Client: The target is Gem-associated protein 7 from an arthropod, possibly just one domain of it. Its sequence is: METEAPKEDNSEAIQKLRTEMRERFLRIMTALVGQKCEFTMLEKTVVRAELKGCDRDVQNFCVSNLQTALGVLPQAILRAEDIISVQLLDFPADK

The starting design is an 88-residue minibinder: MSRREELKKELEEAAKELEEAAKKMGIKVPVQSGLFLKGNKALDEMDKIIEKLSDISEEEKEKLDKAMIDMLNALEKFYDAIEKILDQ

The predicted pose of the binder on its target:
């Protein structure tokens, strides 16, 4: 069984990469919390709200001041499966 | 092409690459929903696969490890693309 590639313990490398990717996701979410975002939803519905957080499984996003065609909701939960894209509205200009 | 359009194209390409890598593991990642969330969902499904690992052959483990590394590299590119958009 002497192939060209030596056997390595990839379990440790894979676990490190998984941990790094979870940390990057958390940093991205932290950068979005407190920001005014525009959410493009299924069926081309567009709503605006301030991102407040998400649940542990990232299935639900808690938002505030959700602006909809029917009015403004002080708090709401958006299902992640319904979100097509998120655009940051209050982008730090020039920085 | 504007910078915003360039970054969106880059994100779409990274998302496709992630989806293709996930398919090799039997993971279904929805193409259109939860674009920023695709990566975390893919990781969740990888965790489920790892939890089921028991009594697999060394050949099966080697194939799985390679597929996992490919998916994680695609995920890195995906998060790189997202972070570029957030720097806008």
């Amino acid at each position: 069984m002497e192939t060209e590639a030596p056997k390595e313990d990839n379990s440790e490398a894979i676990q490190k990469l998984r941990t790094e990717m979870r940390e990057r996701f958390l940093r991205i979410m932290t950068a979005l919390v407190g920001q005014k975002c525009e959410f493009t939803m299924l069926e081309k519905t567009v709503v605006r709200a301030e991102l407040k957080g998400c649940d542990r499984d990232v299935q639900n996003f808690c938002v505030s001041n959700l602006q909809t065609a029917l009015g403004v909701l002080p708090q709401a939960i958006l299902r992640a499966e319904d979100i097509i894209s998120v655009q940051l509205l209050d982008f730090p200009a020039d920085k | 092409m504007s910078r915003r359009e360039e970054l969106k194209k880059e994100l779409e390409e990274a998302a496709k690459e992630l989806e293709e890598a996930a398919k090799k593991m039997g993971i279904k990642v929805p193409v259109q929903s939860g674009l920023f969330l695709k990566g975390n969902k893919a990781l969740d499904e990888m965790d489920k696969i790892i939890e089921k690992l028991s009594d697999i052959s060394e050949e099966e483990k080697e194939k799985l490890d390679k597929a996992m590394i490919d998916m994680l590299n695609a995920l890195e590119k995906f998060y790189d693309a997202i972070e570029k958009i957030l720097d806008q």

Where does it sit?

Consultant: Its second and third helices lie against a long target helix, from about Asn10 to Leu32, and reach a neighbouring strand around Val86. The structures and outcomes here all come from computation, and no binding has been measured.

Client: Call the best design so far the template. What does the binder swap p.Asn40Glu do?

Consultant: Asn40, in the second helix, hydrogen-bonds to target Arg22 and rests on Phe25. Predicted binding is essentially unchanged, so the template stays. Glutamate keeps the Phe25 contact and forms a salt bridge with Arg22, apparently an even trade of polar interactions.

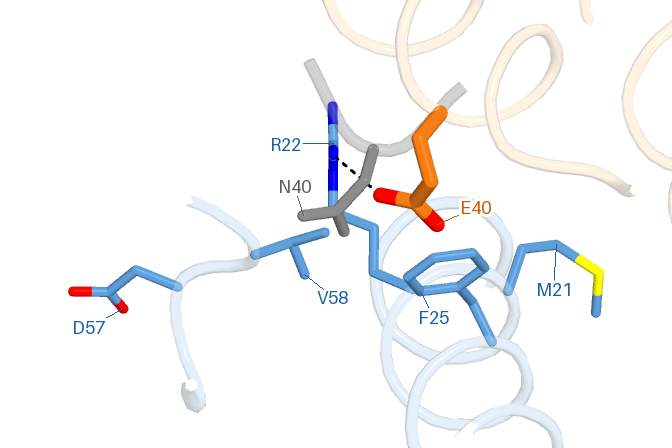
The p.Asn40Glu swap near target Arg22 and Phe25, with the old side chain gray, the new one orange and target residues blue. In every panel, a dashed line is a polar contact in that particular model; the discussion ignores those that don't recur across predictions.

Client: What about p.Glu76Ser?

Consultant: Glu76, in the third helix, lies against target Met21. Predicted affinity rises, and this mutant becomes the template. Serine still touches Met21 and adds hydrogen bonding to target Arg24, partly through backbone. Its short side chain probably lets the arginine settle closer.

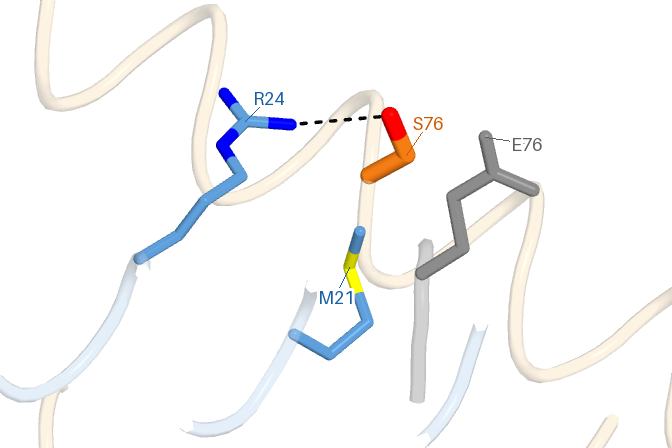
The p.Glu76Ser swap with target Met21 and Arg24.

Client: And p.Arg4Lys + p.Glu12Lys + p.Ile49Glu + p.Tyr79Leu?

Consultant: Arg4 touches target Phe91 and hydrogen-bonds to its backbone, while binder Glu12 and Ile49 make no lasting contact. Tyr79, in the third helix, nestles among target Met21, Arg24, Phe25 and Ile28. Computed binding goes down, and the swaps are dropped. Lys4 loses the hydrogen bond. Leu79 keeps the same neighbours but may fill the space less well than a ring, though no swap can be blamed alone.

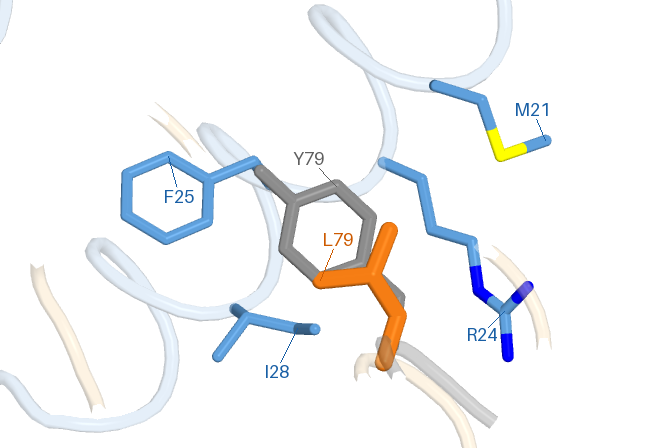
The p.Tyr79Leu swap among target Met21, Arg24, Phe25 and Ile28.

Client: How does p.Leu37Tyr + p.Glu58Tyr + p.Ser76Trp + p.Glu83Tyr fare?

Consultant: Leu37 touches target Phe61, and Glu58 has no steady partner. Ser76 and Glu83 both bond to target Arg24, and touch Met21 and Ile28 respectively. Predicted binding is weaker, so the template holds. Tyr37 moves to target Ile84 and Ser85, Trp76 lies on Glu20 and Met21, and Tyr83 only grazes Arg27. Losing those bonds to Arg24 is a plausible cause.

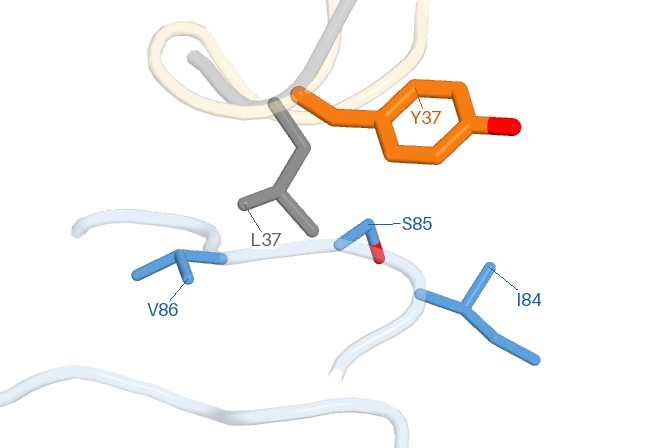
The p.Leu37Tyr swap near target Ile84, Ser85 and Val86, with the old binder laid onto the new pose.

Client: What happens with p.Leu43Pro?

Consultant: Leu43, in the second helix, contacts target Arg18, Met21 and Arg22, with a backbone hydrogen bond to the last. Predicted affinity hardly moves, and the swap is not kept. Proline touches only Arg18, and binder Asp47 loses its salt bridge to target Arg22. Proline also tends to disrupt helices, so the contacts don't explain this tolerance.

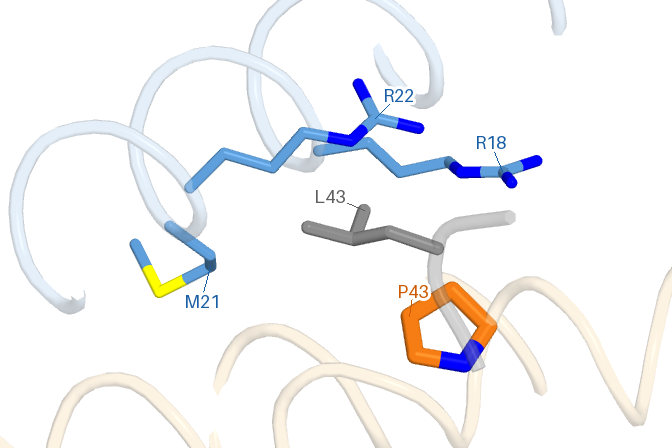
The p.Leu43Pro swap beside target Arg18, Met21 and Arg22.

Client: And p.Glu83Asp?

Consultant: Glu83, late in the third helix, forms a salt bridge with target Arg24 and leans on Ile28. Computed binding stays level, leaving the template as it is. The shorter aspartate gives up Ile28 but retains the bridge, suggesting that charge matters more than reach here.

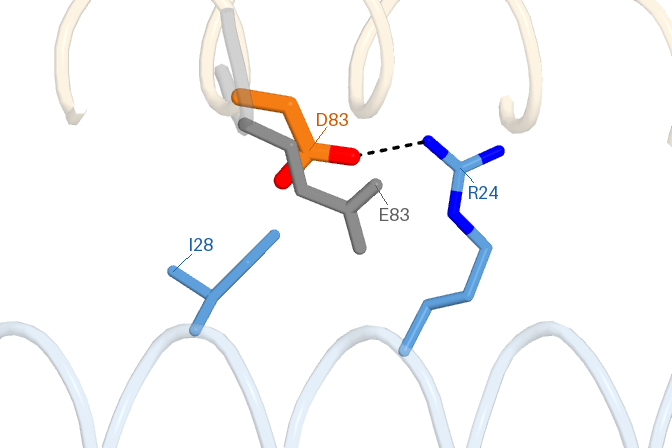
The p.Glu83Asp swap with target Arg24 and Ile28.

Client: What does p.Ile69Val do?

Consultant: Ile69, in the third helix, sits against target Asn10 and Ile14. There is no clear change in predicted binding, so isoleucine stays. Valine touches only Ile14, which may be all the hydrophobic contact this position needs.

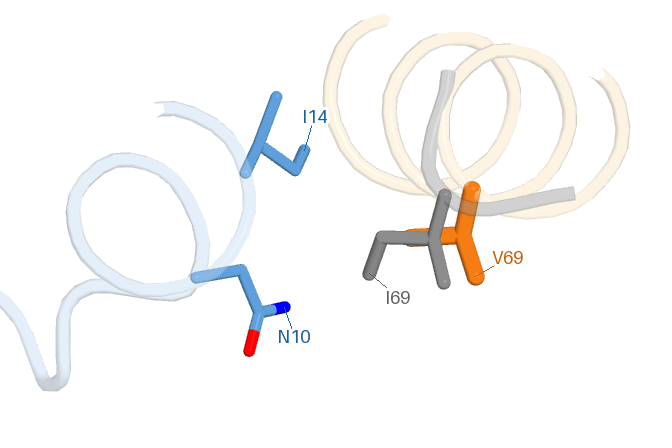
The p.Ile69Val swap beside target Asn10 and Ile14.

Client: How about p.Gln32Arg?

Consultant: Gln32, on the binder's strand, just brushes target Ile84. Predicted affinity is much the same, and the template stands. Arginine finds no stable partner, so its charge probably adds little.

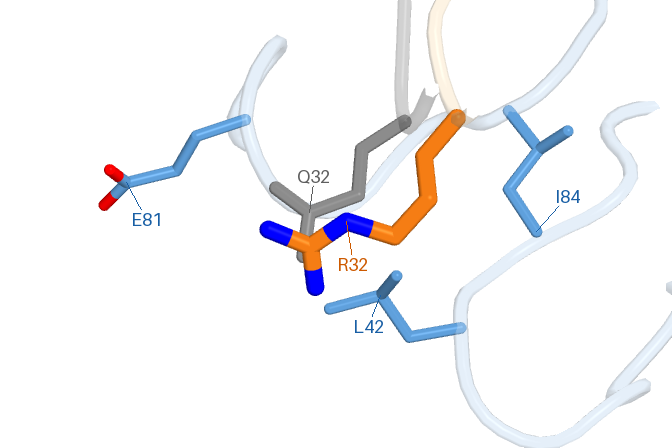
The p.Gln32Arg swap with target Leu42, Glu81 and Ile84.

Client: What of p.Ile27Ser + p.Ser33Ala + p.Tyr79Leu + p.Asp80Ser?

Consultant: Ile27 is in a loop without steady target contact, and Ser33 skims target Ile83 and Ile84. Tyr79 occupies its patch around target Phe25, while Asp80 forms a salt bridge with Arg24. Predicted affinity falls, and the mutant is set aside. Ser27 and Ala33 offer little contact, Leu79 misses Phe25, and Ser80 holds Arg24 by a hydrogen bond instead. Either of the last two changes could account for the decline.

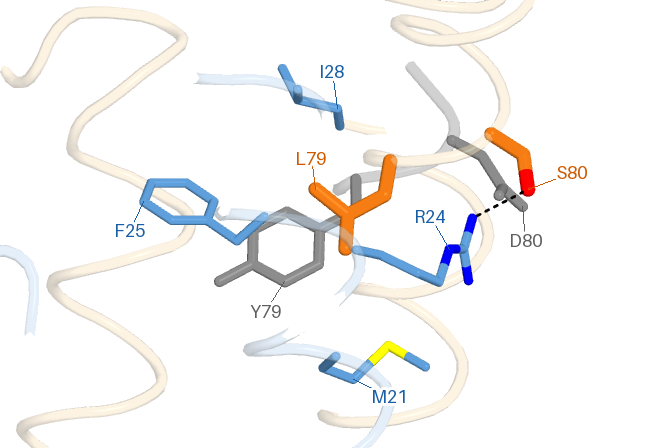
The p.Tyr79Leu + p.Asp80Ser swaps with target Met21, Arg24, Phe25 and Ile28.

Client: And p.Asn40Asp + p.Asp65Glu + p.Leu75Glu + p.Tyr79Leu?

Consultant: Asn40 meets target Arg22 and Phe25, Asp65 meets Asn10 and Ile14, and Leu75 touches Met21, next to the patch under binder Tyr79. This mutant has weaker predicted binding and is not carried forward. Glu65 keeps its partners, but Asp40 loses the Arg22 hydrogen bond and Leu79 again loses Phe25. Glu75 puts a charge against nonpolar Met21, which probably adds to the cost.

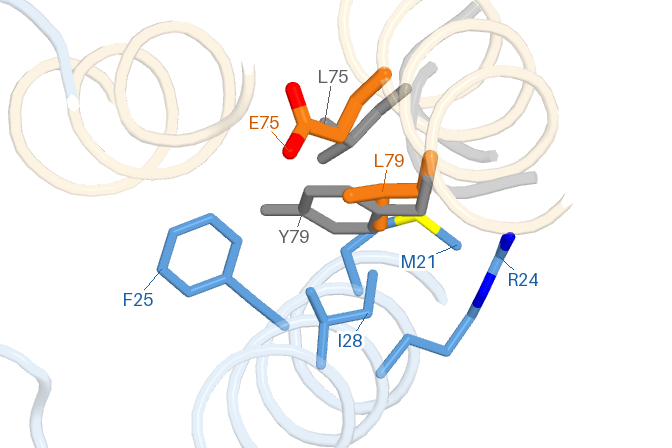
The p.Leu75Glu + p.Tyr79Leu swaps with target Met21, Arg24, Phe25 and Ile28.

Client: What comes of p.Pro30Ile + p.Ser33Val + p.Leu53Glu + p.Tyr79Phe?

Consultant: Pro30, on the strand, and Leu53, in a loop, have no steady target contact. Ser33 lightly touches target Ile83 and Ile84, and Tyr79 lies among Met21, Arg24, Phe25 and Ile28. Computed binding goes up sharply, making this the template.

The pose shifts. Ile30 rests on target Gln87, while Val33 fits against Phe25, Phe61 and Ile83 and pairs its backbone with that of Ile84. Binder Val29 likewise pairs with target Leu88, and binder Val31 reaches Phe25, although binder Phe36 leaves target Leu32 and Val86. Phe79 keeps the tyrosine's neighbours, and Glu53 remains unengaged.

Proline lacks a backbone NH, whereas isoleucine and valine favor extended backbones, so better strand pairing with more hydrophobic burial is a likely explanation. The swaps arrive together, however, so none earns the credit alone.

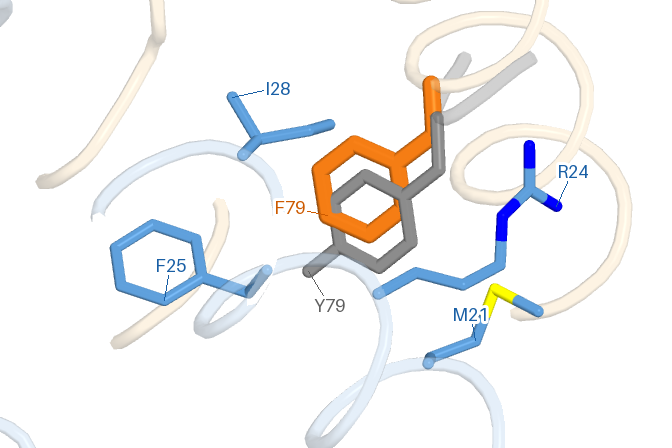
The p.Tyr79Phe swap among target Met21, Arg24, Phe25 and Ile28.

Client: How does p.Leu37Thr + p.Leu43Trp + p.Leu72Phe + p.Glu83Phe compare?

Consultant: In this template, Leu37 touches target Val58 and Ala80, Leu43 touches Arg18, and Leu72 touches Leu17, Arg18 and Met21. Glu83 bridges to target Arg24 and contacts Ile28. Predicted binding is far weaker, so none of this is kept. Thr37 scarcely reaches Ala80, and Phe83 lies on target Arg27 and Ile28 with no salt bridge. Trp43 adds target Ile14 and Phe72 keeps its neighbours. The lost interactions, or crowding by the rings, may be responsible.

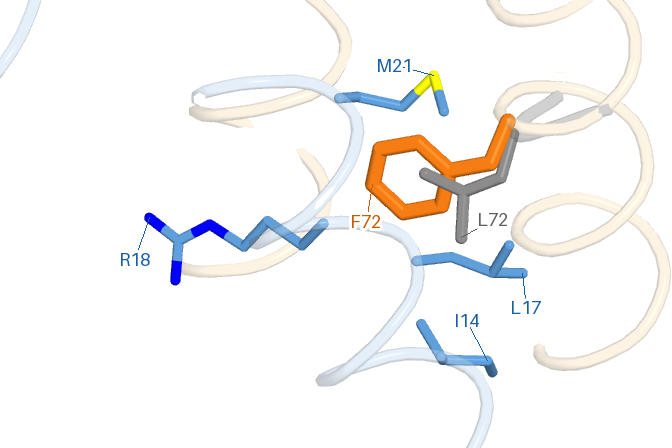
The p.Leu72Phe swap with target Ile14, Leu17, Arg18 and Met21.

Client: What about p.Ile69Tyr?

Consultant: Ile69 now contacts only target Ile14. Computed binding holds steady, and so does the template. Tyrosine spreads across target Asn10, Ile14 and Leu17. Since valine is also neutral on the earlier template, size seems to matter little here.

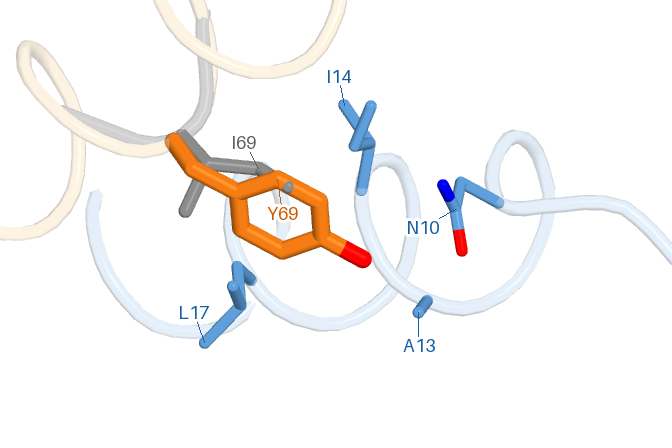
The p.Ile69Tyr swap near target Asn10, Ile14 and Leu17.

Client: And p.Val31Ala?

Consultant: Val31, on the strand, presses against target Phe25 and Met29, and its backbone hydrogen-bonds to that of Val86. Predicted affinity falls steeply, so valine stays. Alanine keeps the backbone bond and touches Val86, but reaches neither Phe25 nor Met29. It probably leaves a hydrophobic gap that strand pairing cannot make up for.

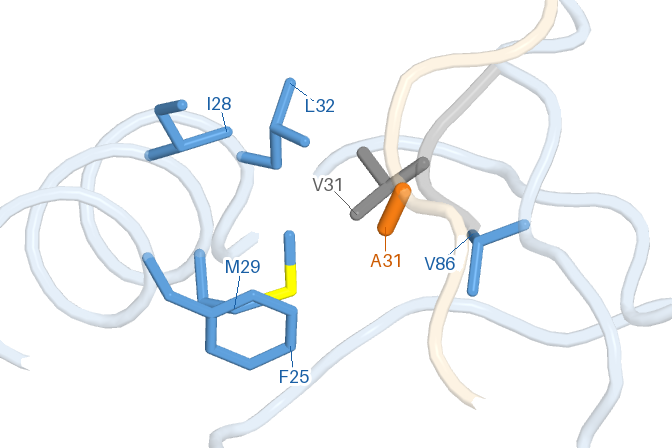
The p.Val31Ala swap with target Phe25, Met29 and Val86.

Client: What does p.Met68Asn do?

Consultant: Met68, in the third helix, lies against target Ile14. Predicted binding is about equal, and the swap is not adopted. Asparagine still touches Ile14, perhaps at a spot exposed enough to accept a polar group.

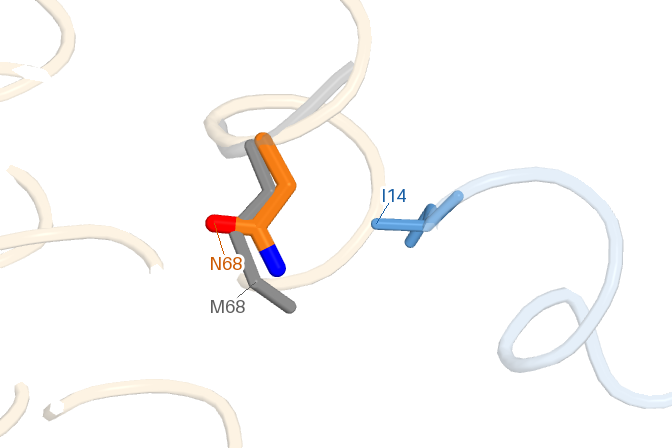
The p.Met68Asn swap beside target Ile14.

Client: And p.Phe36Val + p.Asp47Gly + p.Asp65Tyr + p.Asn73His?

Consultant: Phe36 contacts target Arg22 and Phe25, and Asp47 hydrogen-bonds to Gln15. Asp65 hydrogen-bonds to target Asn10 and touches Ile14, while Asn73 grazes Leu17. Computed binding shows no real change, so the template remains. Val36 keeps Phe25, Gly47 loses contact, Tyr65 keeps its neighbours without the hydrogen bond, and His73 stays marginal. A new hydrogen bond from binder Asn40 to target Arg18 may offset the losses, or they may simply be minor.

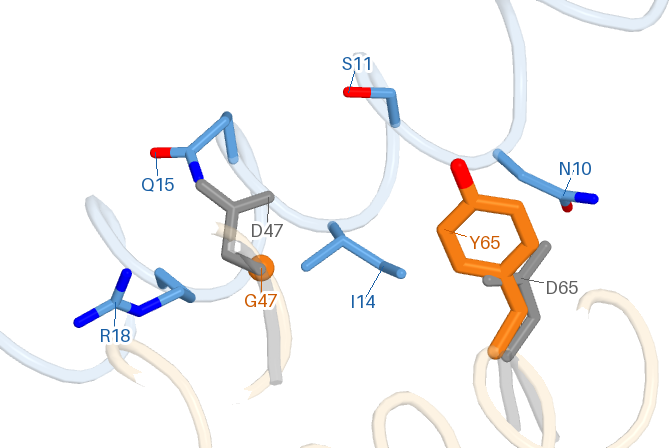
The p.Asp47Gly + p.Asp65Tyr swaps near target Asn10, Ile14, Gln15 and Arg18.

Client: Which design is best overall?

Consultant: The one carrying p.Pro30Ile + p.Ser33Val + p.Leu53Glu + p.Glu76Ser + p.Tyr79Phe. Its predicted binding is far stronger than the starting design's, and its interface is modelled with confidence. Its sequence is: MSRREELKKELEEAAKELEEAAKKMGIKVIVQVGLFLKGNKALDEMDKIIEKESDISEEEKEKLDKAMIDMLNALSKFFDAIEKILDQ

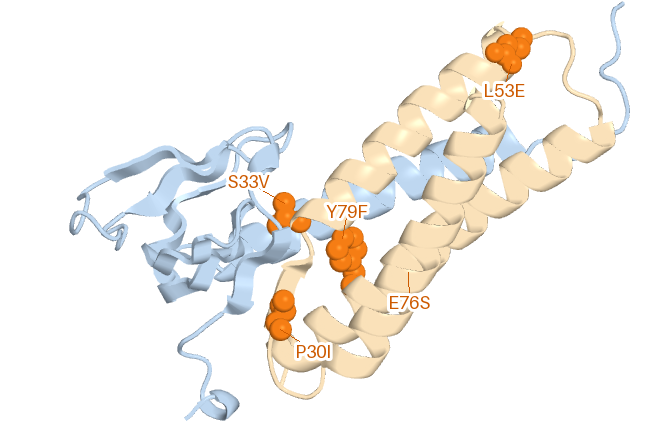
The final complex, with the target pale blue, the binder pale orange and side chains that differ from the start as orange spheres.

Client: So what does this target want from a binder?

Consultant: The predictions favor gripping both its strand and its long helix. Binder residues 29 to 34 pair with the target backbone from Ile84 to Leu88, with branched hydrophobic side chains at 29, 30, 31 and 33. Val31, reaching target Phe25 and Met29, has the clearest individual support.

Along the binder's third helix, they favor leucines at 72 and 75 against target Met21 and an aromatic ring at 79, although that evidence comes from combined swaps. Target Arg24 is best served by a small hydrogen-bonding serine at 76 and, probably, acidic side chains at 80 and 83. Binder positions 68 and 69 look more forgiving.

Above all, the predictions argue against shrinking binder Val31. Less certainly, they disfavor proline at 30, leucine at 79, a charge at 75, a small polar residue at 37, and bulky aromatics in place of the polar partners of target Arg24.